Scientist: The target is the bacterial tRNA threonylcarbamoyladenosine biosynthesis protein TsaE, with this sequence: MQPDGVTPDLVFDRVSTAALEGVTKTMLNQIGAYRVCVLQGEMGSGKTTLVKAFGKALGVVDTMASPTFSLVNEYATKSGDRIYHFDLYRLKSANEVFDIGAEEYLYSGKYCFVEWPEKILTLLPEEYAEIRITVEDEHHRTIEFLLHGRKEEKRV

The starting minibinder is: MRSRRRISRSPAEGYPDRLTLSATYPVGGDQMEVRVYTRPSDAERGRRKLERILEALEEFERERAQ

Backbone model:
Amino acid sequence: MQPDGVTPDLVFDRVSTAALEGVTKTMLNQIGAYRVCVLQGEMGSGKTTLVKAFGKALGVVDTMASPTFSLVNEYATKSGDRIYHFDLYRLKSANEVFDIGAEEYLYSGKYCFVEWPEKILTLLPEEYAEIRITVEDEHHRTIEFLLHGRKEEKRV
Amino acid sequence: MRSRRRISRSPAEGYPDRLTLSATYPVGGDQMEVRVYTRPSDAERGRRKLERILEALEEFERERAQ
Repeated sequence: MQPDGVTPDLVFDRVSTAALEGVTKTMLNQIGAYRVCVLQGEMGSGKTTLVKAFGKALGVVDTMASPTFSLVNEYATKSGDRIYHFDLYRLKSANEVFDIGAEEYLYSGKYCFVEWPEKILTLLPEEYAEIRITVEDEHHRTIEFLLHGRKEEKRV
Repeated sequence: MRSRRRISRSPAEGYPDRLTLSATYPVGGDQMEVRVYTRPSDAERGRRKLERILEALEEFERERAQ
């Protein structure tokens, strides 16, 4: 859902599988120092596929899969760092998020990719990236990218 | 293959104080479109942002082709 009056920072239309690596690396460049990235889109839109592409670009060495019952999976990268993948589709209440210590992950300074973020929006750091995926057809997606809480550019 | 720097600009529908800057990018035998939104007063900065994005995409493609 588009916030009132806010345009995305970047939009890719007709994104195919062949384009996904380049699109992912482009978004990582735009993310800069941000680390938390939320993913919005309908079931089957490709959110998990995109998280896997981010993991690959970041050097994740293990096979990635959407968390089923744990709400969050942790993955090691080749550099010895870690990234976190949240899938909150089955989240029933914010209490479950507190039970797994989500704030520790979200404020860790490590990449966090969050599918279905709606129930934890108030827990997100002020600075985070938002990606919205819309299905165009069987082989194509629209990907919208927006940085939240962007520090203002000082031009005086 | 070099980036195609054919950047189109148009009013951003629904946002009277914005321009849409866009370019078509060929990939995998298909066409992708890359768009940025900018204020008219920032159009040159927006164009350079889009150019850098297209250049980066081109470099990724060259590396894959090698």

All structures and binding effects discussed here are computed predictions, not measurements.

What happens when the binder takes D30P, V34K and R35E in its third strand, along with K49R in its helix?

Colleague: That candidate comes out far behind in the prediction, with no reliable placement on the target. In the parent, D30 forms a salt bridge with target R14, V34 rests against target F12, R35 pairs with target D13, and K49 hydrogen-bonds to the backbone of target D9. The replacements remove one charge pair, make another repulsive and put a charge beside an aromatic ring. Any of these could hurt, but their effects can't be separated.

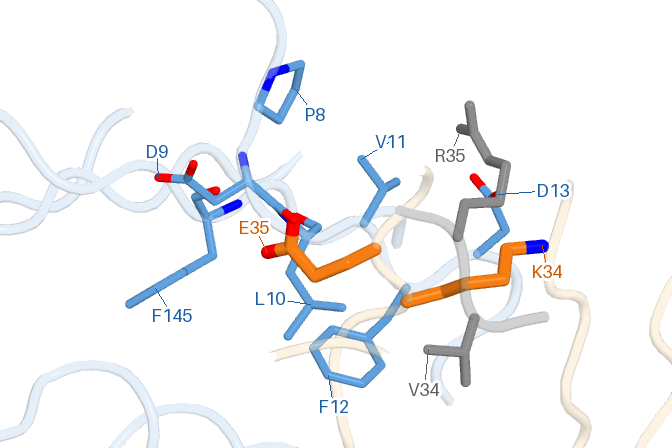
V34K and R35E laid onto the parent's pose near target V11, F12 and D13, with old side chains gray, new ones orange and target residues blue. Dashes in these pictures mark polar contacts in a single prediction; only those that persist from model to model count as bonds in the text.

Scientist: What about E55Q, in the helix?

Colleague: The prediction is essentially unchanged. Neither side chain makes a lasting contact with the target, which is probably why removing the charge matters so little. The parent stays.

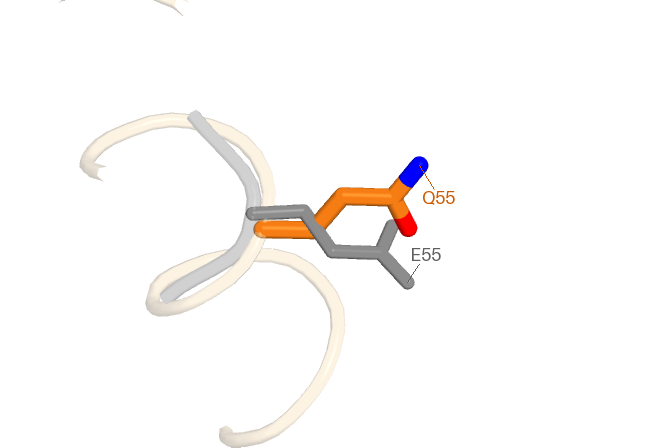
E55Q, with no target residue near enough to draw.

Scientist: And the loop replacements R4D and G28E, together with D30E and Q31D in the third strand?

Colleague: They come out about level with the parent. Binder position 4 stays off the interface, while E28 lies against target A18, which the glycine only grazed. E30 keeps a hydrogen bond to target H140 but lacks the salt bridge to target R14, and the backbone hydrogen bond between binder position 31 and R14 also goes. Either those contacts are dispensable or gains offset losses. None of the replacements is kept.

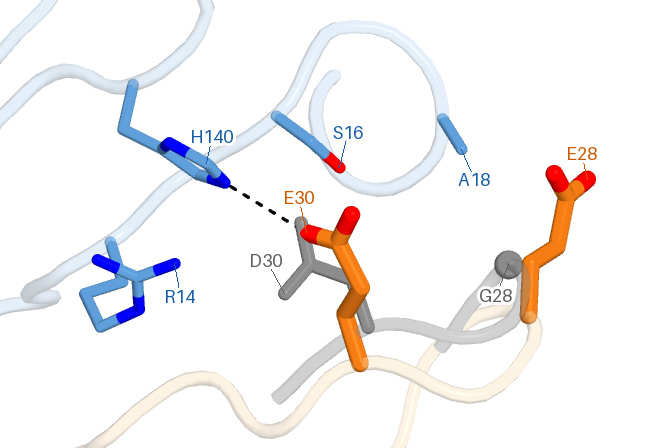
D30E and G28E with target R14, S16, A18 and H140.

Scientist: How does L57R, in the helix, fare?

Colleague: It is predicted to destabilize the complex. The arginine still meets the target's helix at G22, as the leucine does, but binder M32 loses touch with target A19. Glycine leaves a shallow patch with no charge to answer an arginine, so a nonpolar side chain probably suits it better.

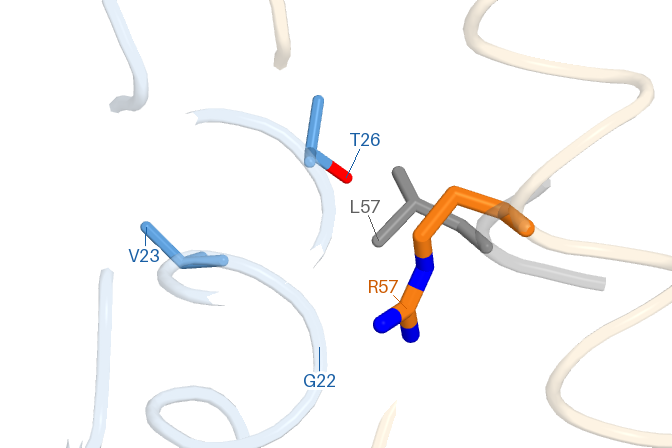
L57R beside target G22, V23 and T26.

Scientist: Does Y15F, in a binder loop, change anything?

Colleague: It makes no real difference to the prediction. The tyrosine lies against T7 in the target's N-terminal loop, and the phenylalanine touches G5 and V6 as well. The hydroxyl seems unnecessary here, but the wider contact brings no advantage, so Y15 remains.

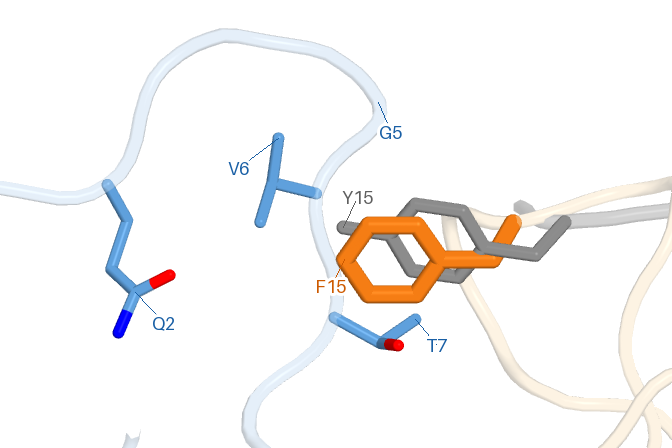
Y15F with target Q2, G5, V6 and T7.

Scientist: What does F60S do, further along the helix?

Colleague: This candidate roughly ties with the parent. F60 sits against target G22 and K25, whereas serine only brushes those residues and E21. Since so much side chain can go without a predicted cost, the ring apparently contributes little overall. The parent is unchanged.

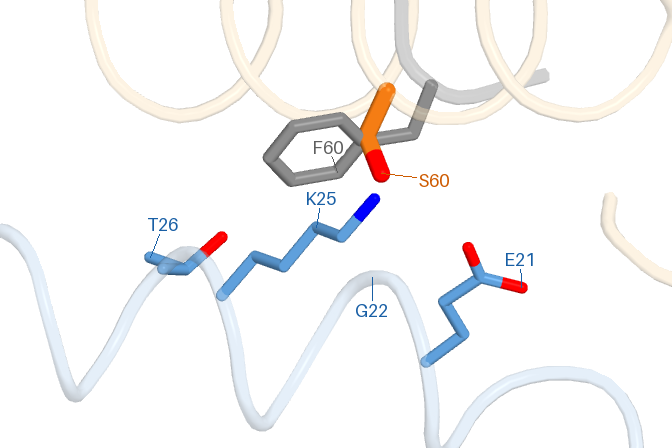
F60S facing target E21, G22, K25 and T26.

Scientist: Suppose V27F, in the second strand, is combined with K49R, L57K and F60L in the helix.

Colleague: The combination is predicted to destabilize the complex severely, and no dependable binding arrangement emerges. Binder V27 fits against target A18 and A19, where phenylalanine may be too bulky. L57K brings a positive charge to the patch at target G22, much as L57R does. Those are plausible causes, though the shares of all the replacements, including K49R and F60L, are unknown.

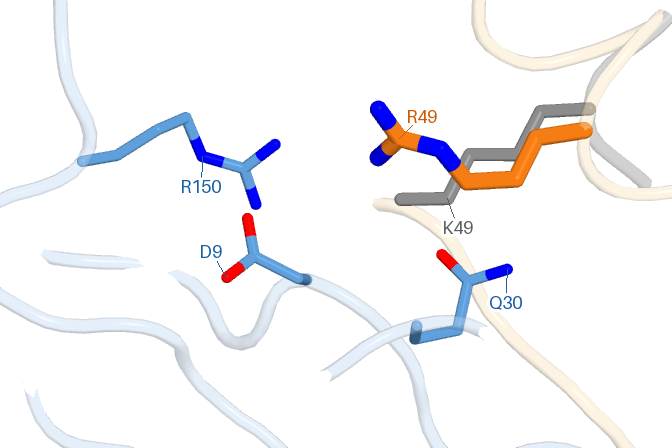
K49R laid onto the parent's pose, with target D9, Q30 and R150.

Scientist: How about M32F, in the third strand?

Colleague: The predicted stability hardly moves. The methionine nestles among target F12, A19 and V23, and phenylalanine reaches V15 too. Binder R35 and Y37 gain packing against target D13 and V11, respectively, but binder D30 and Q31 lose their bonds to target R14. The hydrophobic site seems to accept a ring at the price of disturbing its neighbors. M32 stays.

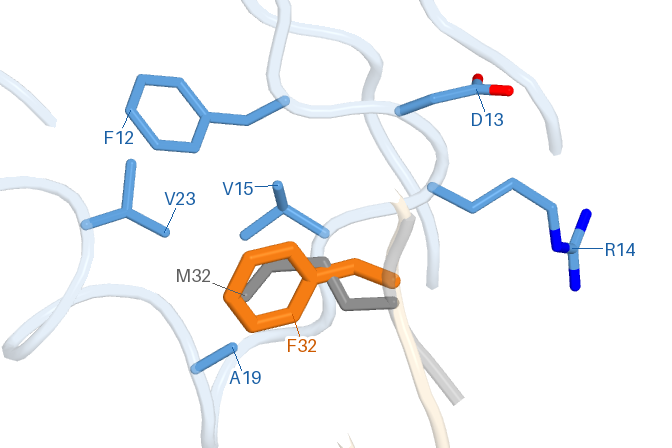
M32F among target F12, V15, A19 and V23.

Scientist: And I53L, in the helix?

Colleague: It comes out even in the prediction. Both isomers lie against target L10, with leucine exchanging a contact at target T26 for one at Q30. Binder R64 also picks up a salt bridge to target E21, without any overall gain. Either nonpolar shape appears to serve, and I53 is retained.

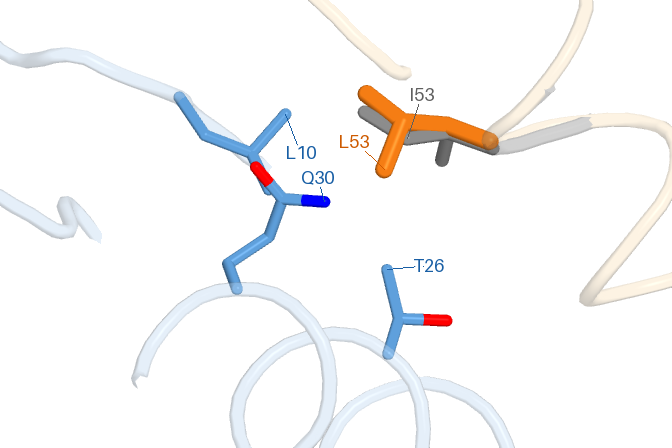
I53L with target L10, T26 and Q30.

Scientist: What is the effect of L57V?

Colleague: Valine comes out behind in the prediction. It loses the leucine's contact with target G22 and only skims T26, while binder M32 again parts from target A19. Taken with L57R, this suggests that the position needs both nonpolar character and enough length to reach a residue with no side chain. Leucine has both.

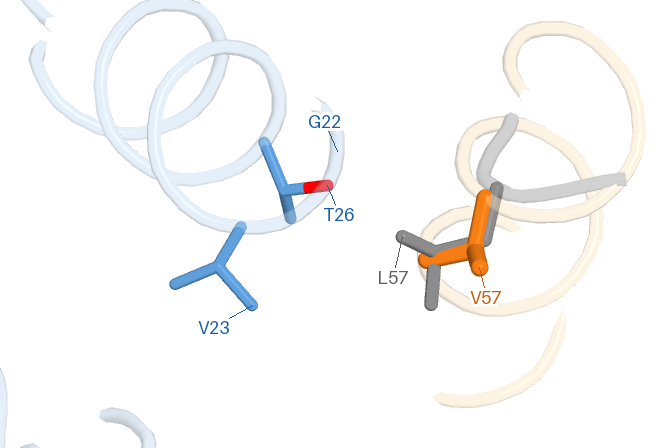
L57V opposite target G22, V23 and T26.

Scientist: What about F60I?

Colleague: That replacement is predicted to stabilize the complex, and the candidate becomes the parent. Isoleucine keeps the contacts with target G22 and K25 and adds E21. Binder R64 now also lies against E21 and forms a salt bridge with it, although that bridge brings no gain with I53L. A compact, branched side chain may fit this stretch of the target's helix better than a rigid ring, while supplying packing that serine cannot.

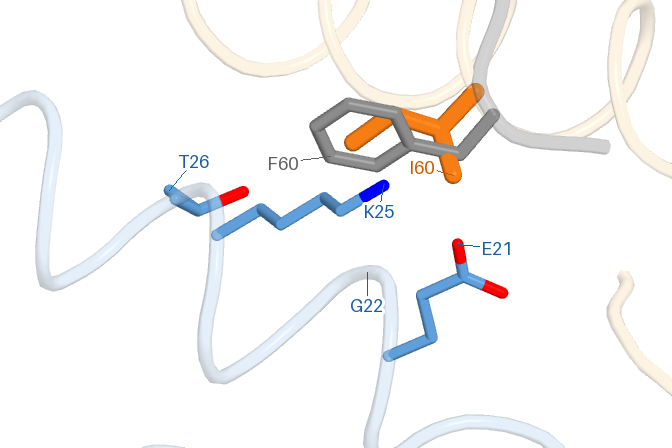
F60I against target E21, G22, K25 and T26.

Scientist: How does Y15H compare with that parent?

Colleague: It falls behind in the prediction. In this parent Y15 spans target V6, T7 and P8, whereas histidine touches G5 and T7. Binder R18 also loses its contact with T7, and binder K49 its hydrogen bond to the backbone of target D9. Given that phenylalanine is tolerated, the smaller, more polar ring probably supports the target's loop less well. Y15 stays.

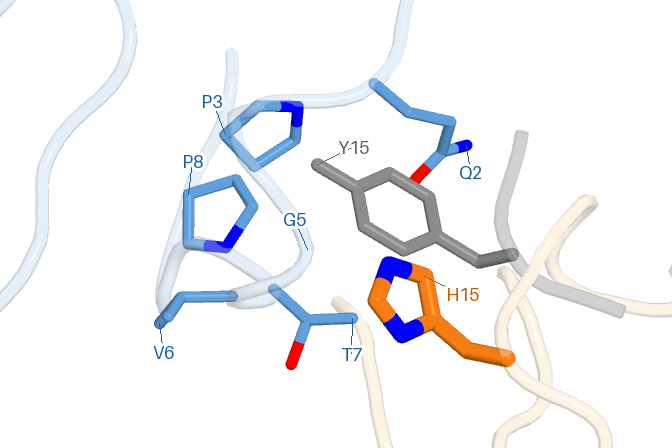
Y15H beside target G5, V6, T7 and P8.

Scientist: And Q31D by itself?

Colleague: The prediction shows no appreciable shift. Binder position 31 hydrogen-bonds to target R14 through the backbone with either residue, so the side chain seems to matter little. Q31 is kept.

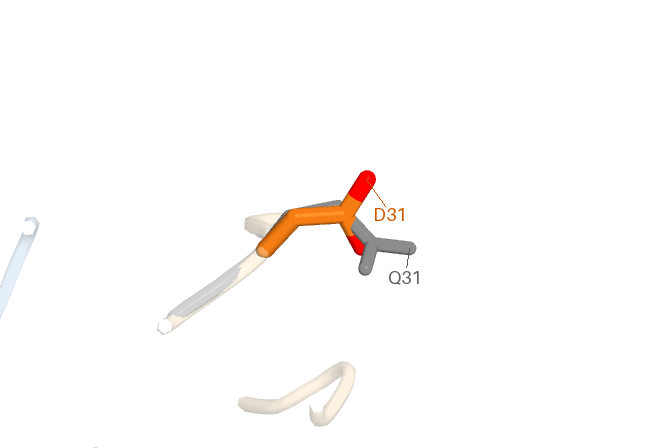
Q31D, with no target residue close enough to be shown.

Scientist: What comes of A56L, in the helix?

Colleague: Leucine comes out ahead in the prediction and is carried forward with I60. The alanine has no persistent contact with the target, but the longer side chain reaches target T26 and N29. Although both are polar, their carbon atoms offer surface to pack against. The gain probably comes from widening the contact between the binder's helix and the target's.

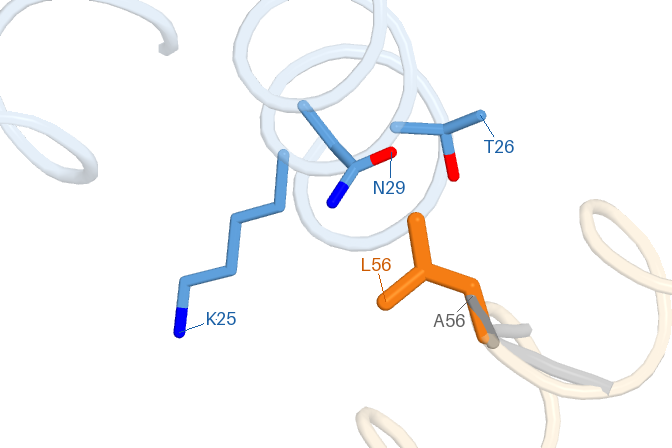
A56L with target K25, T26 and N29.

Scientist: What does G28E do alone?

Colleague: It leaves the prediction about where it was. Like the glycine, the glutamate only grazes target A18, which offers no partner for its charge. Elsewhere, binder I53 gains a contact with target Q30 and binder D30 stops packing against target H140. The parent keeps G28.

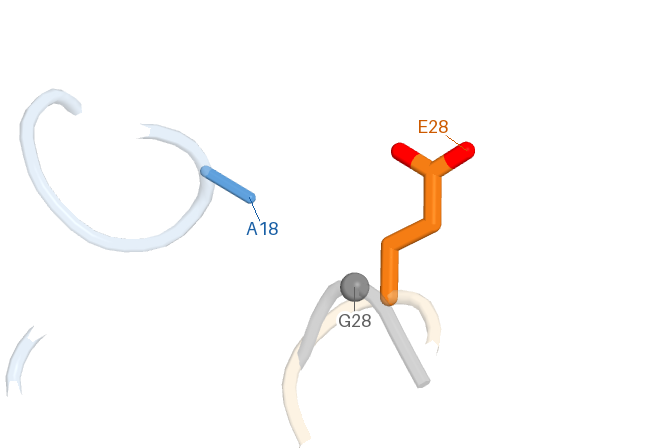
G28E near target A18.

Scientist: Consider R5F and R18H in the loops, D30E in the third strand and R64L in the helix, all together.

Colleague: The set is predicted to stabilize the complex, and all of it enters the parent. Binder position 5 stays clear of the target, H18 touches target T7 as the arginine did, and E30 preserves the aspartate's contacts with target R14 and H140. The clearest difference is L64, which gives up the salt bridge to target E21 and lies against E21 and K25, presumably along their carbon stems.

Nearby, binder I60 shifts from target G22 to T26 and binder I53 gains target Q30, while binder V27 loses target A18. Better packing between the helices is a reasonable explanation, but no single replacement can be credited.

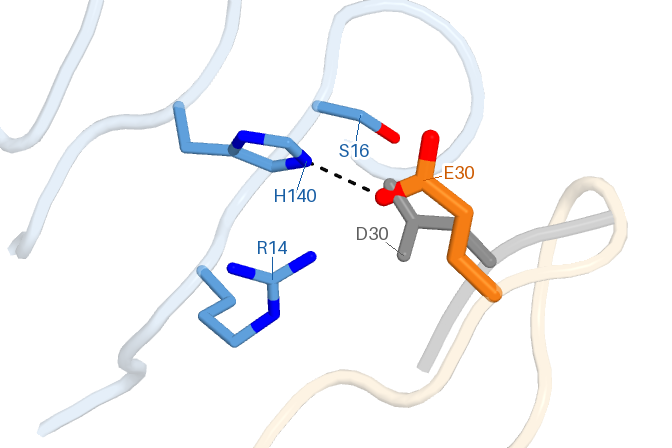
D30E with target R14, S16 and H140.

Scientist: And E30M and V34F in the third strand, with R48H and L64K in the helix?

Colleague: This candidate lands far behind in the prediction and is not adopted. M30 still touches target H140 but loses the hydrogen bond to it and the salt bridge to target R14. F34 meets target F12, as valine does, and binder position 48 has no steady contact either way. K64 trades leucine's packing for a salt bridge to target E21, and target T26 now touches binder I53 instead of I60. The lost polar bonds or the lost packing may contribute, but other candidates lose the R14 bridge without penalty, so the cause remains uncertain.

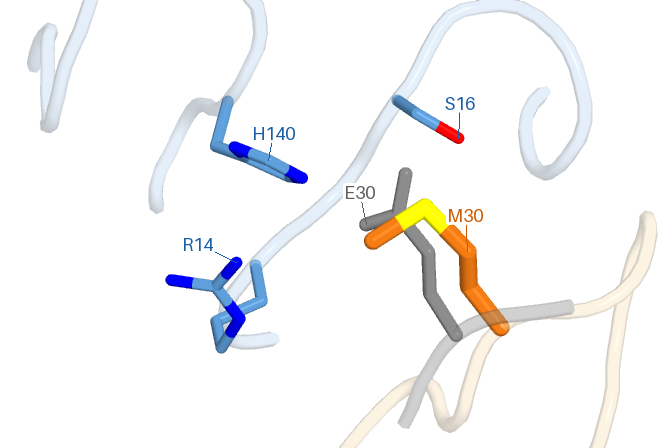
E30M with target R14, S16 and H140.

Scientist: Which design is best overall?

Colleague: The one carrying R5F, R18H, D30E, A56L, F60I and R64L. It comes out far ahead of the starting binder in the prediction, with a confidently modelled interface. Its sequence is: MRSRFRISRSPAEGYPDHLTLSATYPVGGEQMEVRVYTRPSDAERGRRKLERILELLEEIERELAQ

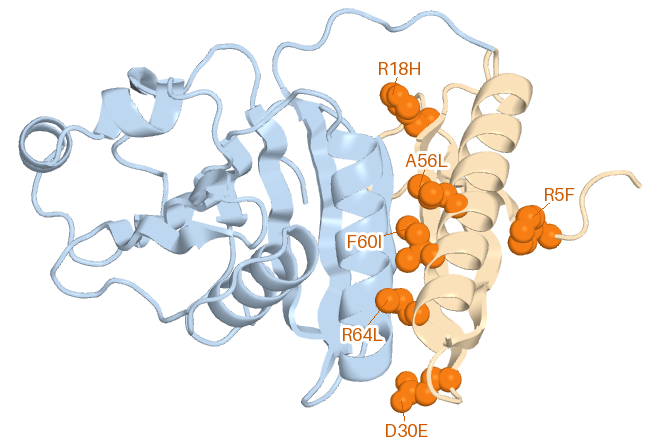
The whole final complex, with the target pale blue, the binder pale orange and side chains that differ from the start as orange spheres.

Scientist: So what does this target want from a binder?

Colleague: The predictions favor a binder that pairs with the target's strand and lays a nonpolar helix face against the target's helix. Binder E33 and R35 make backbone hydrogen bonds with target D13 and V11, while hydrophobic residues at binder positions 27, 32 and 34 cover target A19, V23 and F12. Around them, the best design keeps an acid at 30 for target R14 and H140, arginine at 35 for target D13, and lysine at 49 for target D9, though none of those charges is tested alone.

On the binder's helix, the predictions favor leucine at 56 and 57 and isoleucine at 60, with isoleucine or leucine at 53. Leucine at 64 has support only as part of a group. Against the target's N-terminal loop, binder position 15 does best with tyrosine or phenylalanine, and binder Y37 adds another ring there.

The predictions argue against arginine or the shorter valine at binder position 57, and against histidine at 15. Combinations that put charges into nonpolar contacts while altering other interface residues also fare poorly. Replacements at binder positions 28, 31 and 55 offer no predicted gain.